# Designing a nanobody against the dpfgA carrier domain

The target is the carrier domain of the non-reducing polyketide synthase dpfgA from Gibberella zeae. The binding site spans helices and neighbouring loops, combining a hydrophobic patch with polar and charged residues.

Target sequence: SDHDQESTALLSLLSEHLNCSQGIPPDTRLGEIGLDSLVAIQLKSDVEKAFGKRLSLDTIDENLTFSDLYRMVLNHD

Starting nanobody: EVQLVESGGGLVQAGGSLRLSCVASGIIYSYDMMAWYRQPPGNERDWVATIIGSTPSYADSVKGRFTVSRDNAKNTLYLQMNSLEPEDTATYYCWDDRNEIWGQGTLVTVSS

This is the structural model for those sequences.
């Protein structure tokens, strides 16, 4: 479905910016896999382009977990 | 509200297999992130496997031996555990990311 494609696209996009090719525990802090201020800017830009979602740089920092990011991008009602 | 109920745990000899189930009592979506964790006796909860949509990932310690899968028609997450070792002894918990909930756990004991 469209949602499965979105999940795959998000994971692929994350692997382009972060060291997550081996799988990621949901509670992994993004700083542990390569997030810094520059990567956050690049990630924000690519996610917004791909999904049409706005991500706040104020909330994207090294302590954000993979689970948090996943919900921010692919949340649903 | 959503509740998760794990089942399928038990006593098994080393080298054996078990299949765990985690049944959700509410709405979960096929693209949700769900995971298995385990808590060995007297230790902290460790990540075992995650499934995101239909894409699985695994902790190094279980790769090649465990398989996570989901049956969306049954609202059920599975963990197939093969080639079990005594260090796999733990209470296994299901996690649903969307609702941020844990199941009650199911105990797996692997005897040598």
């Amino acid at each position: 479905s469209d949602h499965d494609q979105e999940s795959t696209a998000l994971l692929s996009l994350l692997s382009e910016h972060l060291n997550c090719s081996q799988g990621i525990p949901p509670d992994t802090r993004l700083g542990e896999i390569g997030l810094d201020s520059l990567v956050a800017i690049q990630l924000k830009s690519d996610v917004e382009k791909a999904f049409g979602k706005r991500l706040s740089l104020d909330t994207i920092d090294e302590n954000l977990t993979f689970s948090d990011l996943y919900r921010m991008v692919l949340n649903h009602d | 509200e959503v509740q998760l109920v794990e089942s399928g745990g038990g006593l098994v000899q080393a080298g054996g297999s078990l299949r765990l189930s985690c049944v959700a009592s509410g709405i979960i979506y096929s693209y949700d992130m769900m995971a298995w964790y385990r808590q060995p006796p007297g230790n902290e909860r460790d990540w075992v496997a995650t499934i995101i949509g239909s894409t699985p990932s695994y902790a190094d310690s279980v790769k090649g031996r465990f398989t996570v899968s989901r049956d969306n028609a049954k609202n059920t997450l599975y963990l197939q555990m093969n080639s079990l070792e005594p260090e796999d002894t733990a209470t296994y918990y299901c996690w649903d990311d969307r609702n941020e909930i844990w199941g009650q756990g199911t105990l797996v004991t692997v005897s040598s």

All structures and binding effects described here are computed, not measured. Numbering is sequential along each chain, with no antibody scheme.

Initially, binder Met33 and Ile52 cover target Phe66 and Tyr70, while binder Trp47 lies against target Ile24, Pro25 and Pro26. Binder Asp97 and Glu100 form salt bridges with target Arg71. Each variant makes one swap in the baseline, the best binder design so far.

## Threonine 55 to tyrosine

What does an aromatic side chain do here in CDR2?

Prediction: The variant scores about level with the baseline, so Thr55 stays. Threonine has no consistent partner, whereas tyrosine hydrogen-bonds to target Thr8. An added hydrogen bond need not bring a predicted gain.

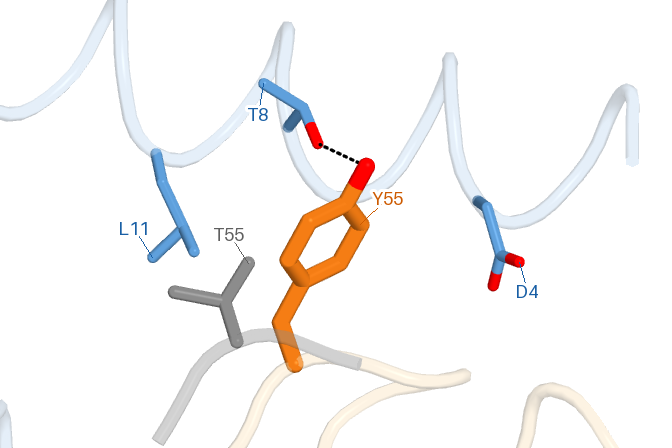
Threonine 55 (gray) to tyrosine (orange), with target Asp4, Thr8 and Leu11 (blue). These views use one predicted model apiece and draw its polar contacts as dashes; a bond that most other predictions lack is treated as absent in the text.

## Tyrosine 58 to lysine

How does a positive charge fare in place of this CDR2 ring?

Prediction: Binding is expected to change little, and the swap is dropped. Tyrosine only grazes target Gln22, and lysine finds no lasting contact.

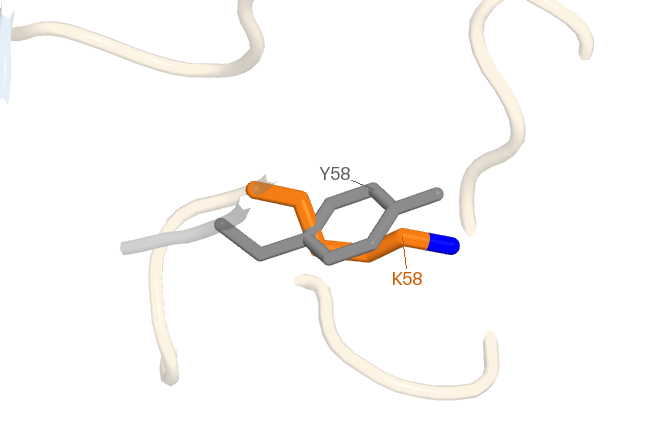
Tyrosine 58 to lysine, with no target residue near enough to draw.

## Tyrosine 58 to histidine

What about a smaller ring at the same position?

Prediction: It scores about the same, and Tyr58 remains. Histidine also loses the faint contact with target Gln22, suggesting that this position contributes little.

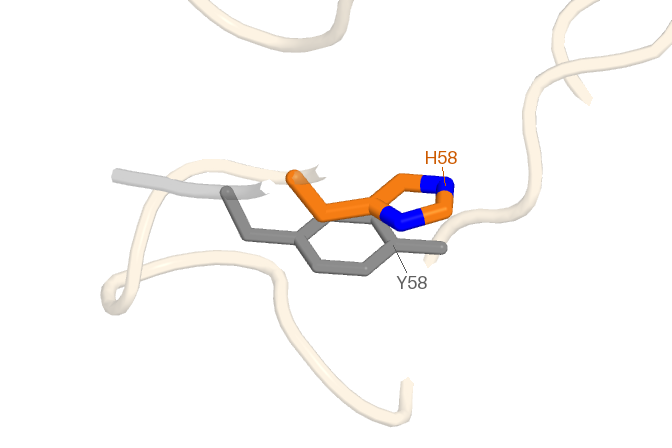
Tyrosine 58 to histidine, with no target residue within drawing range.

## Methionine 33 to glutamine

How does a polar side chain of similar length suit this CDR1 position?

Prediction: The variant is a poorer predicted binder and is set aside. Methionine rests against target Pro26, Phe66 and Tyr70; with glutamine, the complex cannot be modelled reliably. Burying an amide against these rings is probably costly.

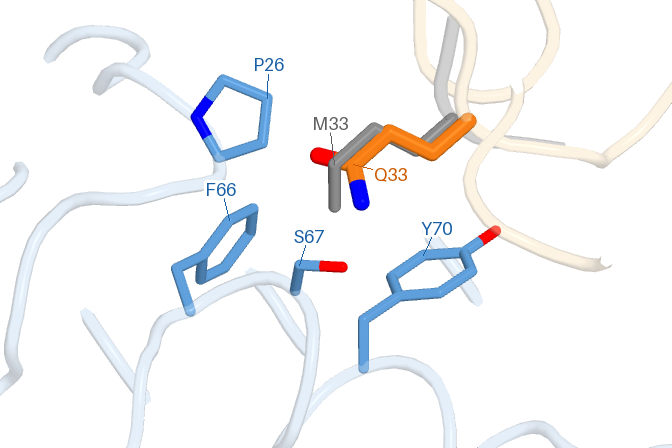
Methionine 33 to glutamine, with target Pro26, Phe66, Ser67 and Tyr70.

## Methionine 33 to tryptophan

What happens with a larger hydrophobic residue?

Prediction: It scores far below the baseline, which keeps Met33. No dependable binding arrangement emerges. The rigid indole may not fit where flexible methionine settles among the target's rings.

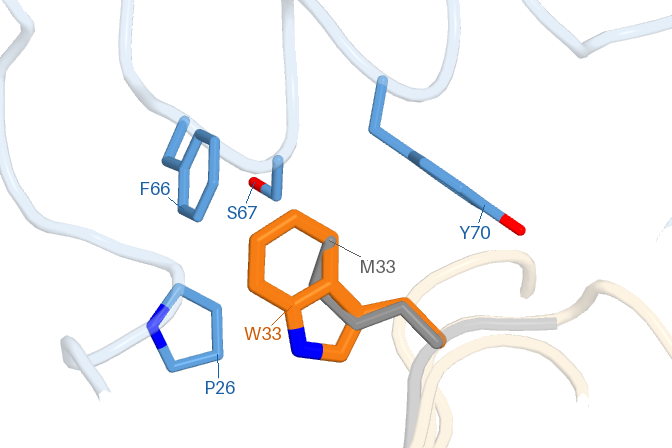
Methionine 33 to tryptophan, with target Pro26, Phe66, Ser67 and Tyr70.

## Threonine 50 to aspartate

What does a negative charge do at this CDR2 position?

Prediction: The variant is predicted to bind far worse, so Thr50 stays. Threonine lightly brushes target Ile24 and Pro26, while aspartate leaves the binder's placement uncertain. A carboxylate beside these nonpolar residues likely sheds water without gaining a partner.

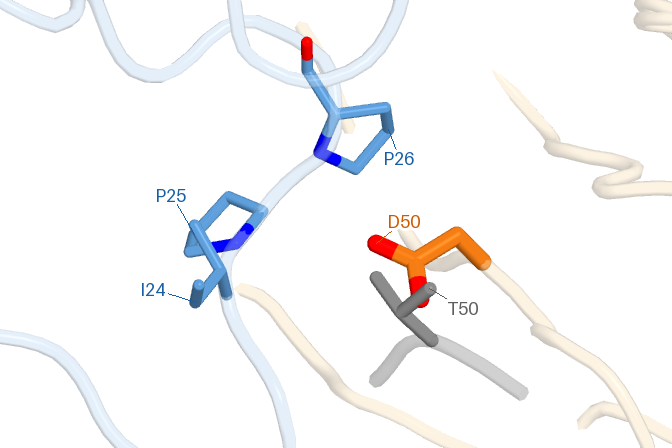
Threonine 50 to aspartate, with target Ile24, Pro25 and Pro26.

## Arginine 98 to histidine

Does a shorter, mostly neutral residue matter here in CDR3?

Prediction: The two designs score alike, and Arg98 is retained. Arginine skims target Arg71 and Asp77; histidine skims only Arg71. Binder Asp97 also loses its hydrogen bond to target Ser67, at no evident cost.

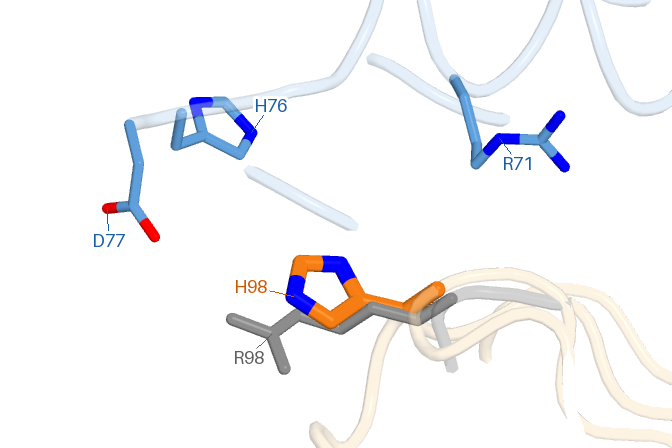
Arginine 98 to histidine, with target Arg71, His76 and Asp77.

## Aspartate 97 to asparagine

What follows from removing this CDR3 charge while preserving the shape?

Prediction: The variant is a better predicted binder and becomes the baseline. Aspartate has a hydrogen bond to target Ser67 and a salt bridge with target Arg71. Asparagine sits against Ser67, bonds to its backbone and trades the salt bridge for a hydrogen bond. The binder's backbone bond to Arg71 persists.

Unlike a carboxylate, an amide can donate hydrogen bonds as well as accept them, which may explain the gain. It comes despite binder Glu100 now lying near the similarly charged target Asp68.

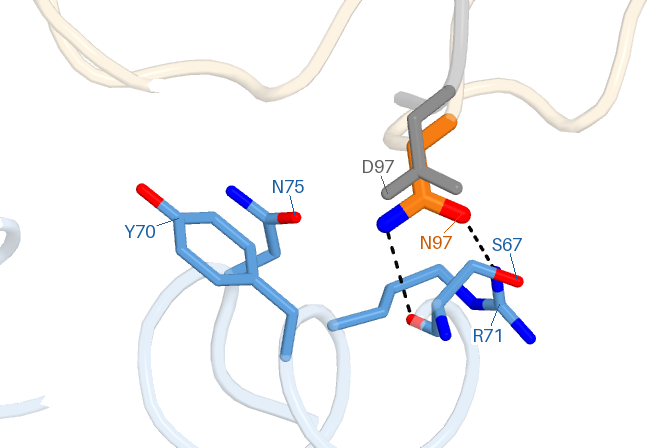
Aspartate 97 to asparagine, with target Ser67, Tyr70, Arg71 and Asn75.

## Asparagine 97 to histidine

How does a polar ring compare with the amide?

Prediction: Histidine scores far below asparagine and is discarded. It still hydrogen-bonds to target Arg71 and the Ser67 backbone, and adds packing against target Tyr70 and Arg71. However, the backbone bond to Arg71 disappears, as does packing of binder Tyr37 on target Pro26 and binder Arg98 on target Asn75. The ring may push CDR3 out of position.

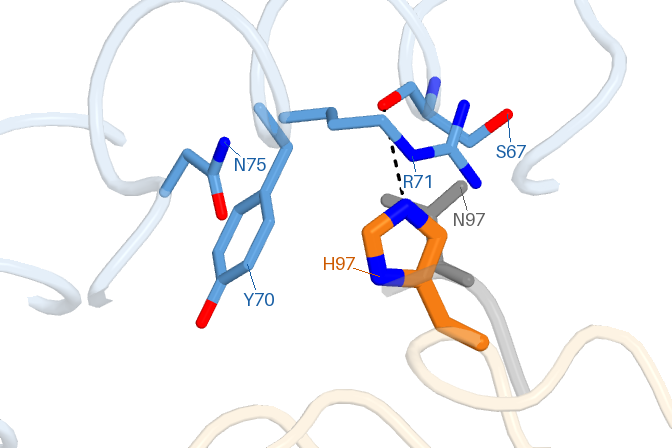
Asparagine 97 to histidine, with target Ser67, Tyr70, Arg71 and Asn75.

## Asparagine 97 to arginine

And a long, positively charged side chain?

Prediction: This is a much poorer predicted binder, so Asn97 stays. Arginine gains a salt bridge with target Asp68, but loses asparagine's hydrogen bonds to target Arg71 and brings a like charge beside it. Repulsion may contribute, although the histidine result suggests that bulk also matters.

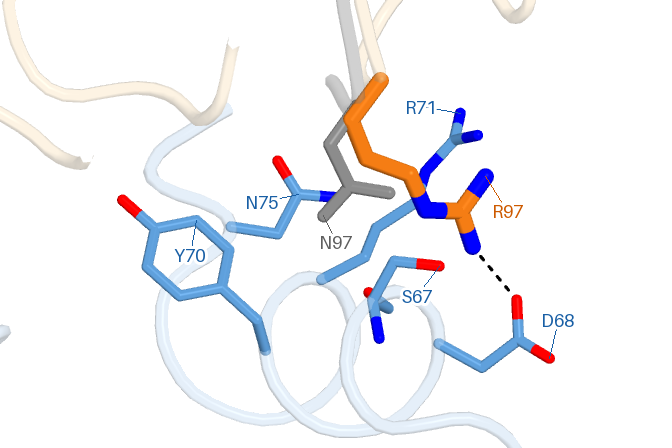
Asparagine 97 to arginine, with target Ser67, Asp68 and Arg71.

## Threonine 50 to methionine

How does a longer, nonpolar residue fare here in CDR2?

Prediction: The variant is predicted to bind worse and is not kept. Methionine presses against target Pro26 and Phe66, where threonine only grazes Ile24 and Pro26. The added packing does not explain the loss; crowding is one possibility.

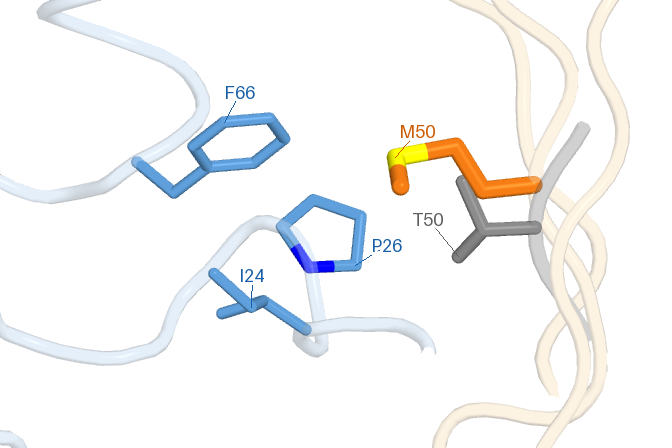
Threonine 50 to methionine, with target Ile24, Pro26 and Phe66.

## Methionine 33 to alanine

What if this CDR1 side chain is just a methyl group?

Prediction: Alanine scores far below the baseline, and Met33 remains. Methionine contacts target Pro26, Phe66, Ser67 and Tyr70, whereas alanine yields no trustworthy model of the complex. It is presumably too short to cover that patch.

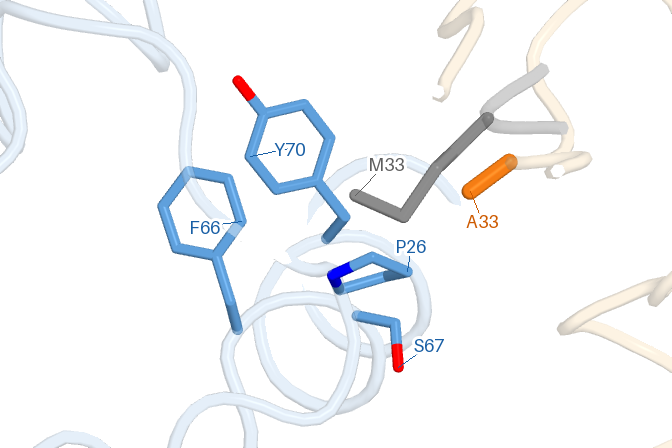
Methionine 33 to alanine, with target Pro26, Phe66, Ser67 and Tyr70.

## Serine 30 to aspartate

What does an acidic CDR1 residue do near the target's N-terminus?

Prediction: Modelled binding is essentially unchanged, so Ser30 stays. Both residues make only glancing contact with target His3 and Asp4, and aspartate also brushes target Ser1. The charge probably remains in water.

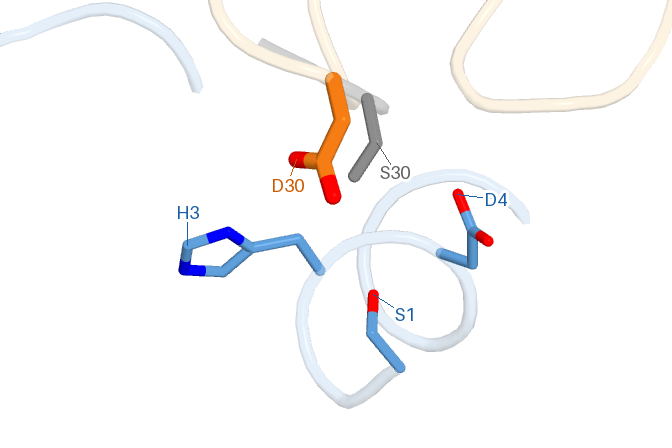
Serine 30 to aspartate, with target Ser1, His3 and Asp4.

## Serine 57 to glutamine

What comes of lengthening this polar CDR2 side chain?

Prediction: The variant scores above the baseline and replaces it. Serine hardly reaches target Gly23; glutamine lies against it and hydrogen-bonds to the backbone of target Cys20. The longer reach plausibly helps anchor this loop.

Other contacts shift too. Binder Trp47 and Trp95 gain packing against target Gly23 and Pro26 respectively, and binder Asn72 bonds to target Asp4. Losses include the hydrogen bonds from binder Tyr31 and Tyr37 to target Tyr70 and Asp27, so the effect may not be purely local.

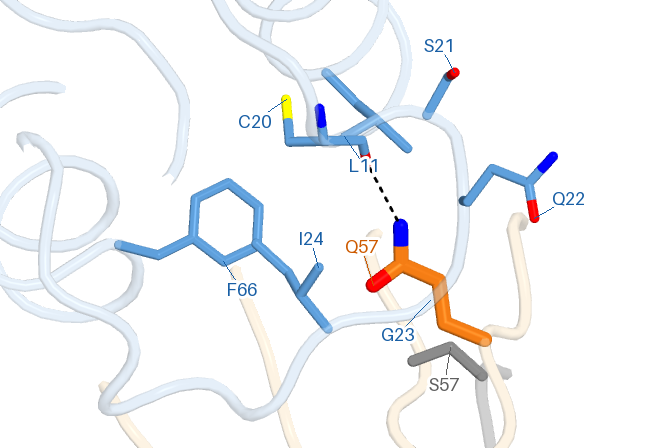
Serine 57 to glutamine, with the target loop from Cys20 to Ile24.

## Glutamine 57 to aspartate

How does a shorter, acidic residue suit that loop?

Prediction: It is a poorer predicted binder, and Gln57 is kept. Aspartate hydrogen-bonds to the target backbone at Gly23 and Ile24 instead of Cys20. Binder Tyr31 and Tyr37 recover their hydrogen bonds, but binder Thr55 loses its packing on target Leu11, and binder Asn72 its bond to target Asp4. Reach and neutrality may both matter here.

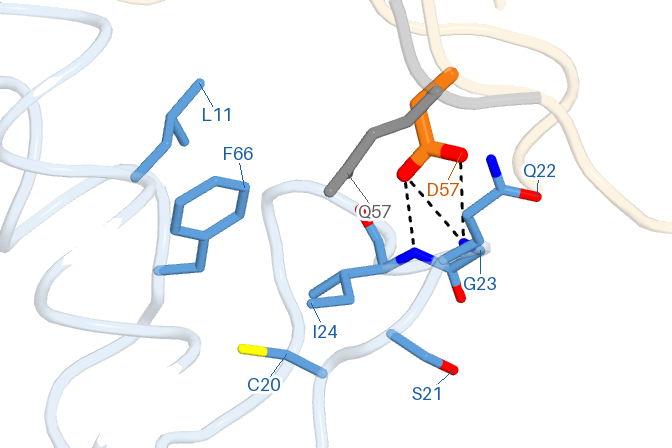
Glutamine 57 to aspartate, with target Cys20, Gly23 and Ile24.

## Serine 54 to histidine

What does an imidazole ring do at this CDR2 position?

Prediction: The variant scores on a par with the baseline, so Ser54 stays. Serine's backbone bond to target Thr8 gives way to a hydrogen bond and packing with target Asp4, while binder Ile52 gains contact with target Ser7. These changes seem to cancel.

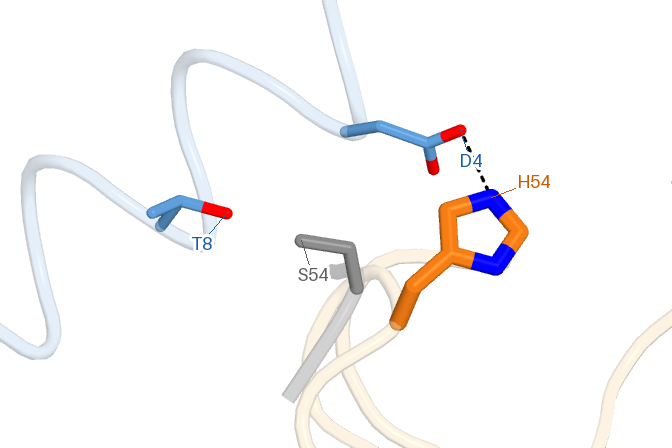
Serine 54 to histidine, with target Asp4 and Thr8.

## The resulting design

The best design carries aspartate 97 to asparagine and serine 57 to glutamine. It is predicted to bind far better than the starting nanobody, and its interface is modelled with confidence.

Final sequence: EVQLVESGGGLVQAGGSLRLSCVASGIIYSYDMMAWYRQPPGNERDWVATIIGSTPQYADSVKGRFTVSRDNAKNTLYLQMNSLEPEDTATYYCWDNRNEIWGQGTLVTVSS

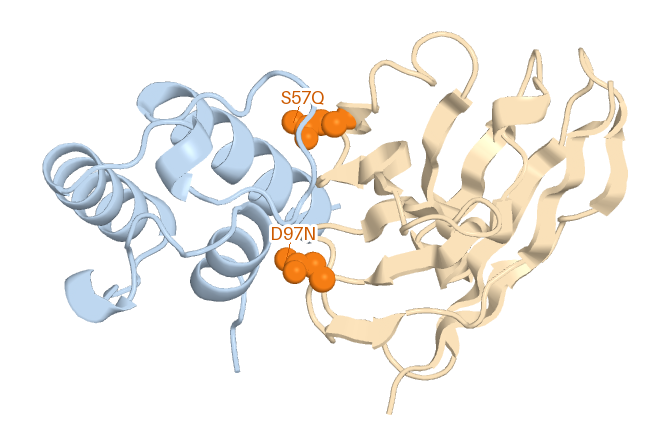
The final complex, with the target pale blue, the binder pale orange and the swapped side chains, Gln57 and Asn97, as orange spheres.

## What this target wants from a binder

The predictions favor a closely fitted hydrophobic centre. Binder Met33 covers target Pro26, Phe66 and Tyr70, and outperforms the smaller, bulkier and more polar replacements tried. Binder Tyr37, Trp47, Ile52 and Trp95 add packing, though no swap tests them.

Around that centre, they favor neutral amides that reach the target backbone: a compact asparagine at binder position 97 for target Ser67, and a longer glutamine at 57 for target Cys20. Threonine is preferred at binder position 50, while the swaps tried at 30, 54, 55, 58 and 98 make little difference.

The predictions argue against bulky residues at binder position 97, aspartate at 50 or 57, and methionine at 50. Extra packing or a new salt bridge can accompany worse predicted binding, so weigh each new contact against what it displaces.